# Shaping a minibinder for BT_3410

The target is BT_3410, a protein of the UPF0145 family. Its binding site spans a helical region rich in aromatic and aliphatic side chains, neighbouring strands that carry acidic residues, and the loop between those strands.

Target sequence: MLVTTTPIIEGKRIVKYYGIVSGETIIGANVFRDLFASIRDIVGGRSGAYEEVLRMAKDTALQEMQAQAAKLGANAVIGVDLDYETVGGSGSMLMVTANGTAVTIED

The starting design is a minibinder of 68 residues in three helices: SDEERRIVRDIIVPLARRFGLDLEGYELDEEHEDEFQFALLQQIRGLSKSDRKEFVEEMFRRLAEAAQ

Predicted starting complex, target first:
């Protein structure tokens, strides 16, 4: 599955549009609490790579979006955007969202 | 630990100031971590979408760097 932020892929032709696909993941309050409490300790059983927590959240959102595209029969997702929103009753959590347009491309 | 929380705060507060946020009045220790998190996430809600993305990504990058 080809994933790109661009609205087109040079050298490829869009032969079908399937519409919007999306994926989401939430970095919960418990994850934030652990991240704040331990700069050198393992967070949630993973060694203390703060960038890894964010990368995994982004990858999960992107993977969910791609799975929706695959179910539609797409081979690419174009115009992909990643967003961060505060969520929860008190705004105590961070949602990572991936959105894009599922398409079929051909040479 | 509270010592590690202080290191985290010393990273986040100056970064937040660069984005026009004000976290100076919030302590980060075991007793106050929920208040700190609330203040942080409430204030980043007020950033533009692009500034919020930049802040979040830079915050995690700096925390990761300090953890090494």
């Amino acid at each position: 599955m080809l994933v790109t932020t661009t609205p087109i892929i040079e050298g490829k032709r869009i032969v079908k549009y399937y519409g919007i696909v999306s994926g989401e993941t939430i970095i919960g309050a418990n994850v934030f609490r652990d991240l704040f409490a331990s700069i050198r300790d393992i967070v949630g059983g993973r060694s203390g790579a703060y960038e890894e927590v964010l990368r995994m959240a982004k990858d999960t959102a992107l993977q969910e979006m791609q799975a929706q595209a695959a179910k539609l029969g797409a081979n690419a997702v174009i115009g992909v955007d990643l967003d961060y929103e505060t969520v929860g009753g008190s705004g105590s959590m961070l949602m990572v969202t991936a959105n894009g347009t599922a398409v079929t491309i051909e040479d | 630990s509270d010592e590690e929380r202080r290191i985290v705060r010393d990273i986040i507060v100056p970064l937040a100031r660069r984005f026009g946020l004000d976290l100076e009045g919030y302590e980060l220790d075991e007793e106050h971590e929920d208040e700190f998190q609330f203040a942080l996430l409430q204030q980043i809600r007020g950033l533009s979408k692009s500034d919020r993305k930049e802040f979040v990504e830079e915050m995690f990058r700096r925390l990761a760097e300090a953890a090494q």

All structures and binding effects described here come from computation, and none is an experimental finding. Each mutant is compared with the parent, the best design so far, and every substitution is in the binder.

## D34F

Binder D34, in helix 2, only grazes target R33. What happens when an aromatic ring replaces this acid?

Prediction: The mutant ranks lower, and its placement on the target is uncertain. In this parent, even a loose attraction between aspartate and arginine may be worth more than the ring.

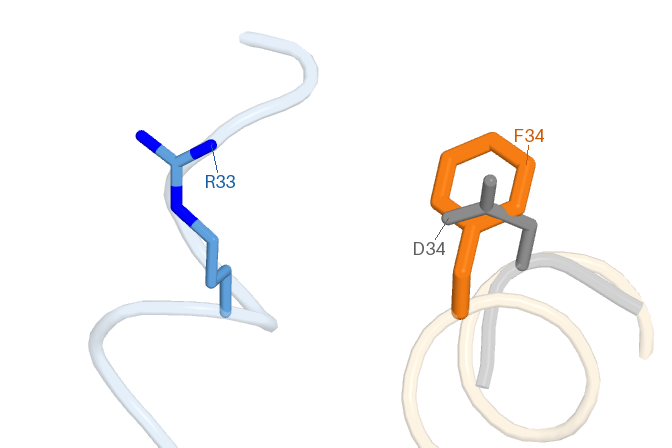
D34F is shown with the old side chain in gray, the new one in orange and target R33 in blue. The close-ups each come from a single predicted structure, whose polar contacts are dashed; the discussion ignores those that don't recur across predictions.

## A64Y

In helix 3, binder A64 rests against target E51. Does a much larger side chain make a difference?

Prediction: The substitution is predicted to be harmless, with no clear gain. Tyrosine merely brushes target Y50, while binder R5 picks up contact with target F36. The ring probably buries too little surface to matter, and the parent is retained.

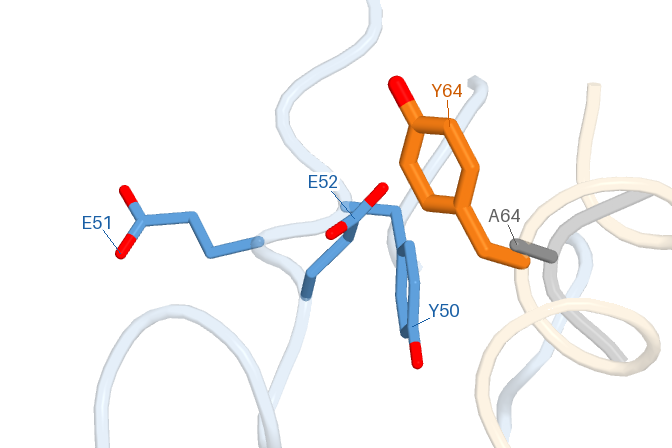
A64Y is shown with target Y50, E51 and E52.

## Q42R, K53R and F60L

Binder Q42, in helix 2, skims target S90 and G91. In helix 3, K53 lies against target Y84, and F60 sits among target L35, Y50, V53 and L54. How do two arginines and a leucine fare?

Prediction: Together they are predicted to weaken binding, and no reliable complex emerges. Leucine may underfill the hydrophobic patch, although the arginines could also be responsible.

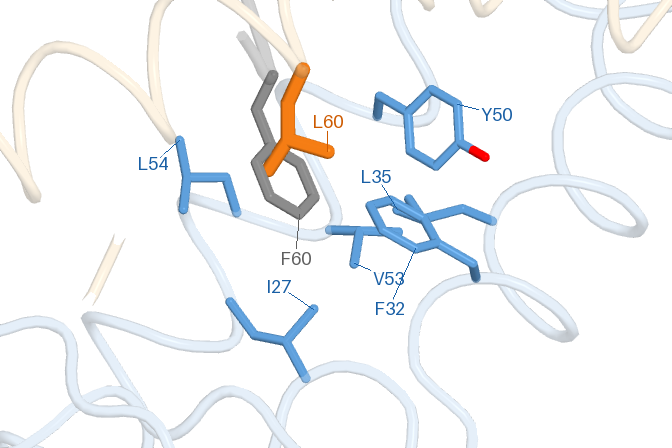
F60L is shown among target F32, L35, Y50, V53 and L54.

## E33L, Q42F and R52E

Binder E33, in helix 2, forms a salt bridge with target R33, and Q42 lightly meets target S90 and G91. R52, in helix 3, hydrogen-bonds to the backbone of target Y84. What follows from two hydrophobic replacements and a charge reversal?

Prediction: The combination is predicted to be harmful. Its bound geometry is unresolved, but chemistry suggests a cause: leucine cannot form the salt bridge, and glutamate cannot donate arginine's hydrogen bond.

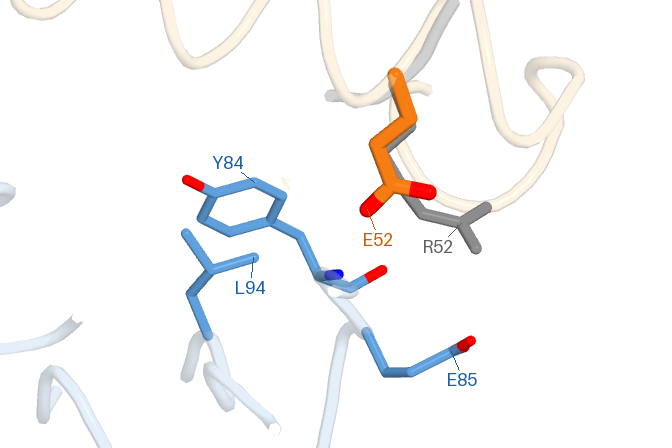
R52E is laid onto the parent's pose beside target Y84, E85 and L94.

## D34G

Binder D34 makes only glancing contact with target R33. What if its side chain is removed altogether?

Prediction: Glycine is predicted to impair binding, leaving the binder without a dependable position. Like phenylalanine, it removes a charge near the arginine, which may explain both results. It could also loosen helix 2.

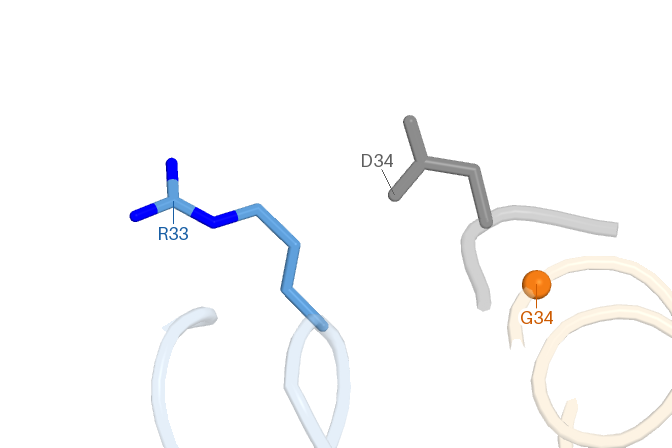
D34G is shown beside target R33.

## F36Q, Q37E, L41W and R45K

Along helix 2, binder F36 meets the target's own F36, while Q37 touches target F32 and F36 and hydrogen-bonds to the S92 backbone. Binder L41 nestles among target F32, T86 and G91 to M93, and R45 hydrogen-bonds to target T86. How does this face respond to remodelling?

Prediction: This mutant ranks lower, with no trustworthy bound arrangement. Lost aromatic contact or crowding by tryptophan could contribute, but the effects cannot be separated.

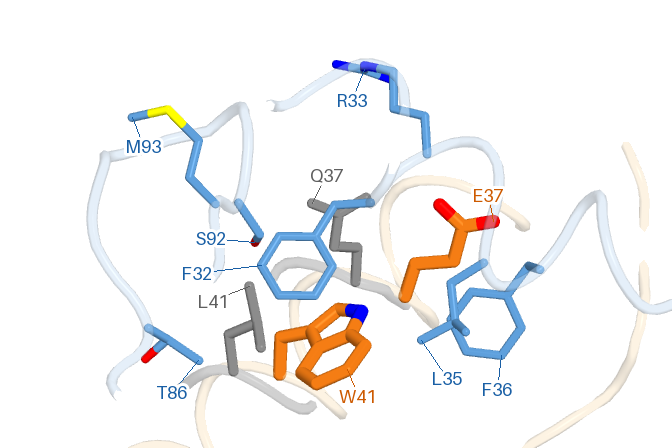
L41W and Q37E are shown with target F32, F36, T86, S92 and M93.

## E4W, R5Y, Q37I and I44M

In helix 1, binder E4 touches target S38 and I39 and hydrogen-bonds to the backbone of I39 and R40, while binder R5 meets target A37. In helix 2, Q37 contacts target F32, F36 and S92, and I44 touches target T86. What does a more hydrophobic set do?

Prediction: The modelled interface improves greatly, and this mutant becomes the parent. W4 lies against target I39 and Y50, hydrogen-bonding to Y50 and the L35 backbone. Binder Y5 covers target F36 and A37, I37 fits among target A29, F32, R33 and F36, and M44 stays on target T86. Binder K53 gains a salt bridge to target D81.

Broader nonpolar contact around target F36 plausibly outweighs the lost hydrogen bonds, including that from binder S1 to target A37, though no single substitution can take the credit.

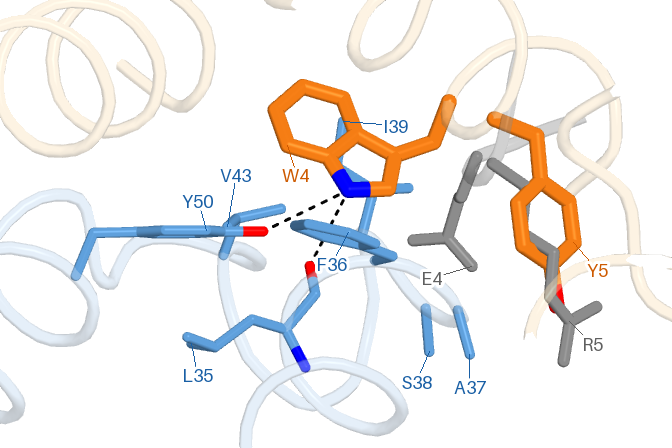
E4W and R5Y are shown with target L35, F36, A37, I39 and Y50.

## S1K, K49R and L63R

Binder S1, at the chain's start, just reaches target S38. In helix 3, K49 forms a salt bridge with target D83, and L63 leans on target Y50. What is the effect of these basic replacements?

Prediction: They are predicted to weaken binding severely, and the new contacts cannot be assigned. One possible cause is the charge that R63 brings to a largely hydrophobic surface.

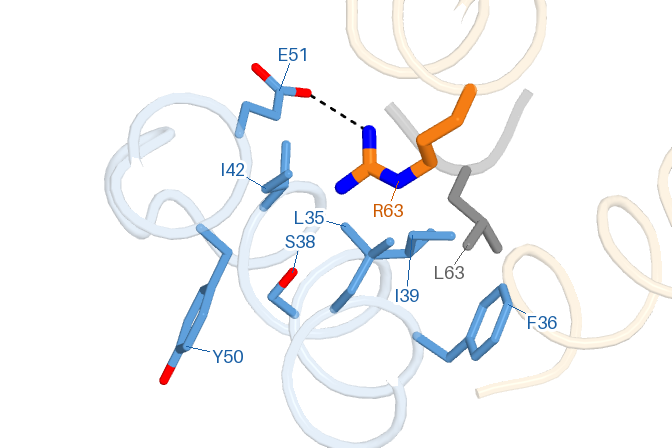
L63R is shown with target L35, F36, I39 and Y50.

## I37V

Binder I37 contacts target A29, F32, R33 and F36. Valine is also branched and nonpolar, but one carbon smaller. Does that carbon matter?

Prediction: The mutant ranks far lower and has no well-defined binding mode. Because the substitution stands alone, position 37 is clearly sensitive, probably because isoleucine fills a space that valine cannot.

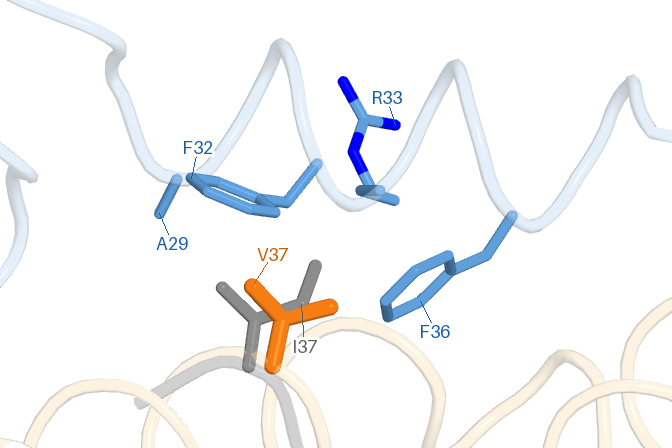
I37V is shown among target A29, F32, R33 and F36.

## I37V, R45S, K53R and E57L

Binder I37 sits by target F32 and F36, and R45 touches target T86. Binder K53 and E57 flank target Y84 and form salt bridges with target D81 and K58, respectively. Does valine behave differently in this company?

Prediction: The set is predicted to be very harmful, with the docking left in doubt. I37V alone could account for this, and losing the E57 salt bridge may add to it.

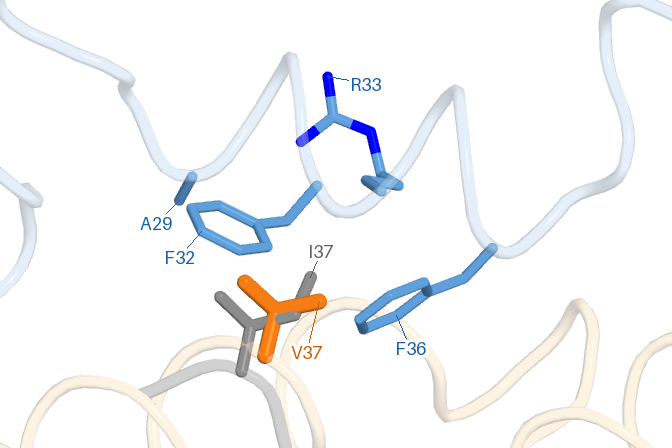
I37V is shown with target A29, F32, R33 and F36.

## D34N, L40R, Q42M and K53R

In this parent, binder D34 forms a salt bridge with target R33. Further along helix 2, L40 touches target F36 and Q42 skims target S90 and G91. Binder K53 pairs with target D81 beside Y84. What comes of redistributing the charges?

Prediction: Binding is predicted to be strongly impaired, and no convincing complex forms. Plausible costs include the lost charge pair at position 34 and an arginine pressed into the nonpolar cluster around target F36.

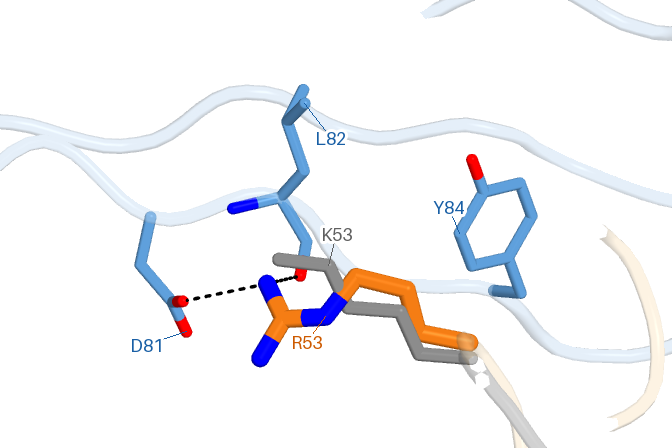
K53R is shown with target D81, L82 and Y84.

## L41V, R45K and K49R

Binder L41 contacts target F32, T86 and S92, R45 also meets target T86, and K49 pairs with target D83. What happens when each changes within its chemical class?

Prediction: The result ranks far below the parent, with its contacts unresolved. Length and shape appear to matter for at least one of these positions, perhaps where valine shortens the reach of L41.

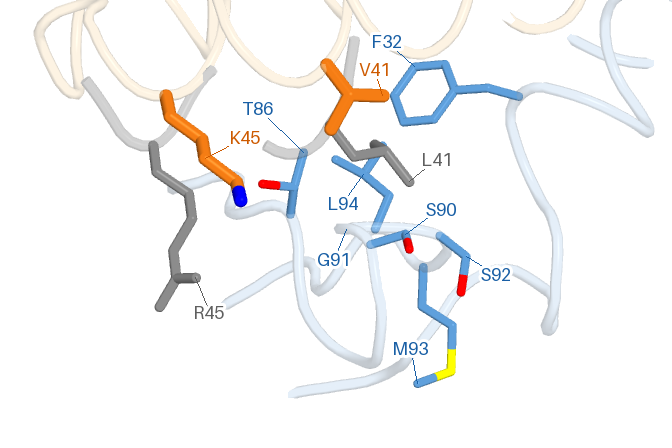
L41V and R45K are shown with target F32, T86, S92 and M93.

## P14G, D34F and S50R

Binder P14, in helix 1, and S50, in helix 3, make no lasting contact with the target, while D34 pairs with target R33. How does phenylalanine fare in this setting?

Prediction: These substitutions are predicted to strengthen binding, and all three pass into the new parent. F34 lies against target A29 and R33, binder F38 gains target S92, and binder L63 gains target F36.

D34F alone ranks lower in the starting design, so context seems to matter. Nearby binder I37 may now support the ring, or P14G and S50R may help in ways the contacts do not explain.

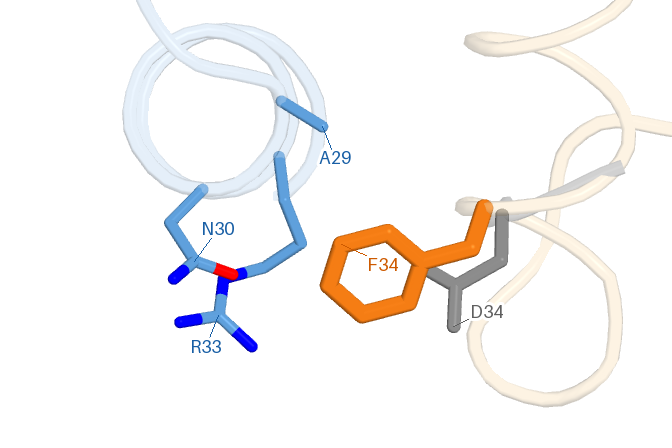
D34F is shown with target A29, N30 and R33.

## W4R, I37F, K53R and M59F

Binder W4 now touches target S38 and hydrogen-bonds to target Y50. I37 occupies its niche by target F32 and F36, K53 meets target Y84, and M59, in helix 3, grazes target F32. What if one aromatic side chain goes and two arrive elsewhere?

Prediction: A large weakening of binding is predicted, without a credible bound structure. Phenylalanine may be too bulky at position 37, although losing tryptophan is another candidate.

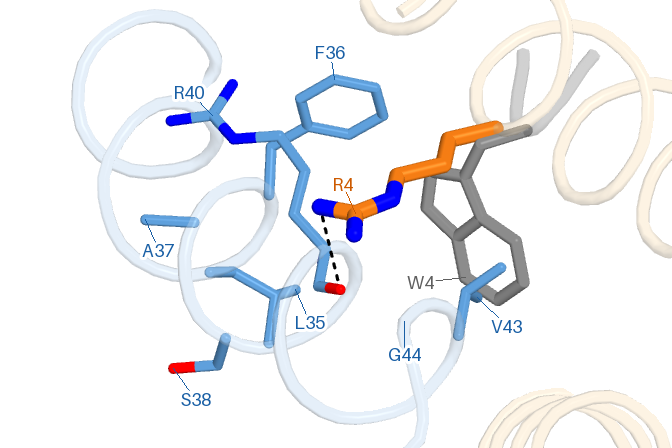
W4R is shown with target L35, F36, A37, S38 and R40.

## F34L

Binder F34 covers target A29 and R33. How does an aliphatic side chain compare?

Prediction: The modelled interface deteriorates sharply. L34 keeps target R33 but misses A29. Although binder F60 gains target Y50, binder L40 and L63 lose target F36, and W4 loses its hydrogen bond to target Y50. Leucine seems to offer neither the ring's broad surface nor aspartate's charge pairing.

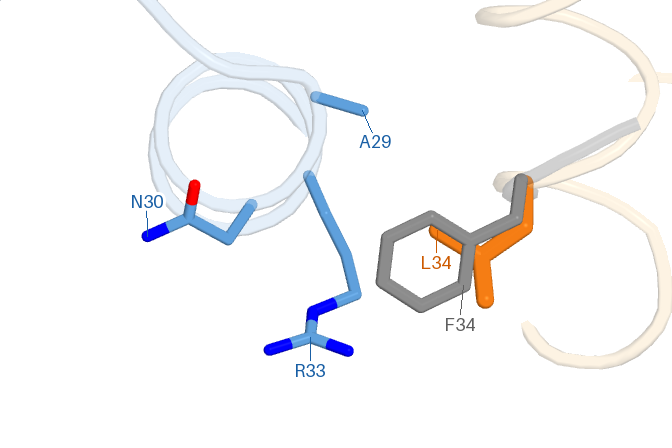
F34L is shown with target A29, N30 and R33.

## Y5S, V56D and A67G

Binder Y5 lies over target F36 and A37. In helix 3, V56 touches target Y84 and L94, and A67 meets target R46, S47 and Y50. How do smaller or more polar residues perform?

Prediction: They are predicted to impair binding greatly, and the binder's position becomes unclear. All three remove nonpolar surface, and burying aspartate against target L94 is probably costly.

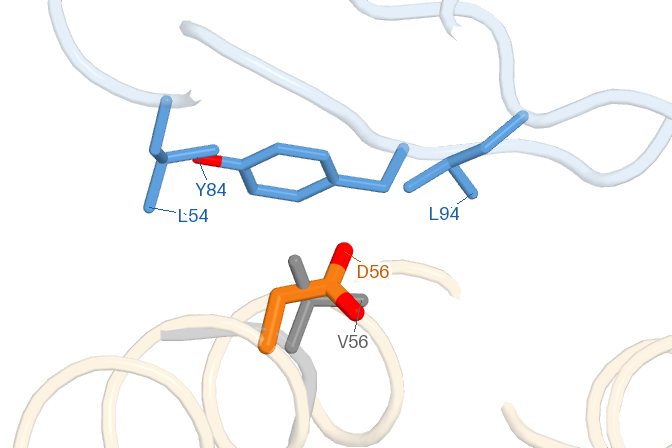
V56D is laid onto the parent's pose near target L54, Y84 and L94.

## Q42N

Binder Q42 has only slight contact with target S90 and G91. What changes when its amide sits one carbon closer to the helix?

Prediction: The substitution is predicted to be helpful and is carried forward. N42 hydrogen-bonds to the backbone of target S90, suggesting that the shorter side chain positions its amide better. Elsewhere, binder F60 gains target Y50 and Q68 gains target S47, while L63 loses target F36.

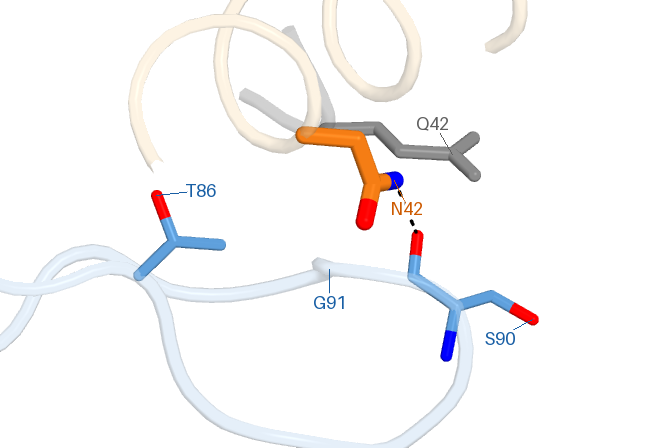
Q42N is shown with target T86, S90 and G91.

## I37K, L63P and E65T

Binder I37 contacts target A29, F32, R33 and F36. In helix 3, L63 touches target Y50, and E65 has no consistent partner. What do lysine, proline and threonine bring?

Prediction: This mutant ranks much lower and cannot be placed with confidence. Lysine would put a positive charge in a mostly nonpolar niche beside target R33, and proline may disrupt helix 3.

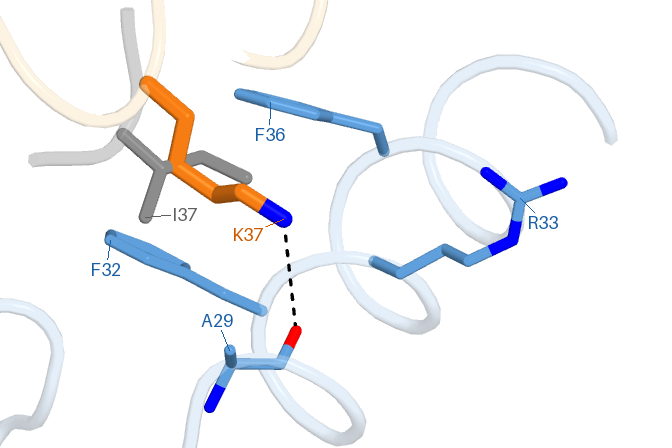
I37K is shown among target A29, F32, R33 and F36.

## What this target wants from a binder

The best design is the Q42N mutant, which also carries E4W, R5Y, P14G, D34F, Q37I, I44M and S50R. It ranks far higher than the start, and its interface is predicted with confidence.

Final sequence: SDEWYRIVRDIIVGLARRFGLDLEGYELDEEHEFEFIFALLNQMRGLSKRDRKEFVEEMFRRLAEAAQ

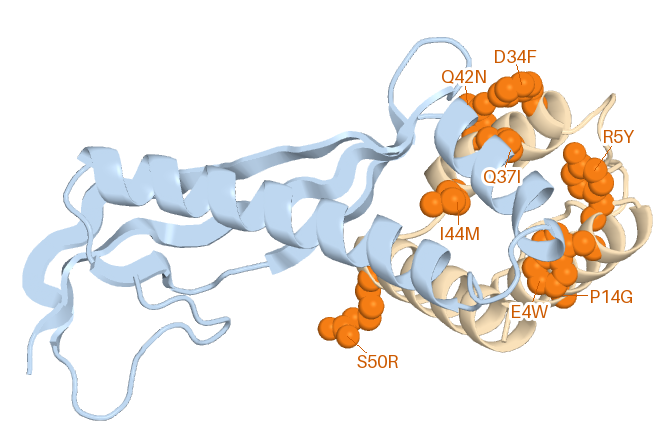
The final complex shows the target in pale blue, the binder in pale orange and the side chains that differ from the start as orange spheres.

The predictions favor a hydrophobic cradle for target F36, built from binder Y5, V8, I12, L28, F36, I37 and L40. Single substitutions give the clearest preferences: isoleucine over valine at binder position 37, phenylalanine over leucine at 34 in the later parent, and asparagine over glutamine at 42. W4 arrives with a large predicted gain but is not among the final steady contacts, so its role is less certain.

Elsewhere, the favored designs keep binder L41 against target F32 and M93, V56 against target Y84 and L94, and F60 and L63 against target Y50. Salt bridges surround these patches, joining binder E33, K49, K53 and E57 to target R33, D83, D81 and K58, respectively, while binder R45 and R52 hydrogen-bond to the target's backbone.

With the caution that combined substitutions share the blame, the predictions argue against putting charge into the hydrophobic patches, resizing their closely fitted side chains, removing the surrounding charge pairs without compensating contact, or placing proline in helix 3.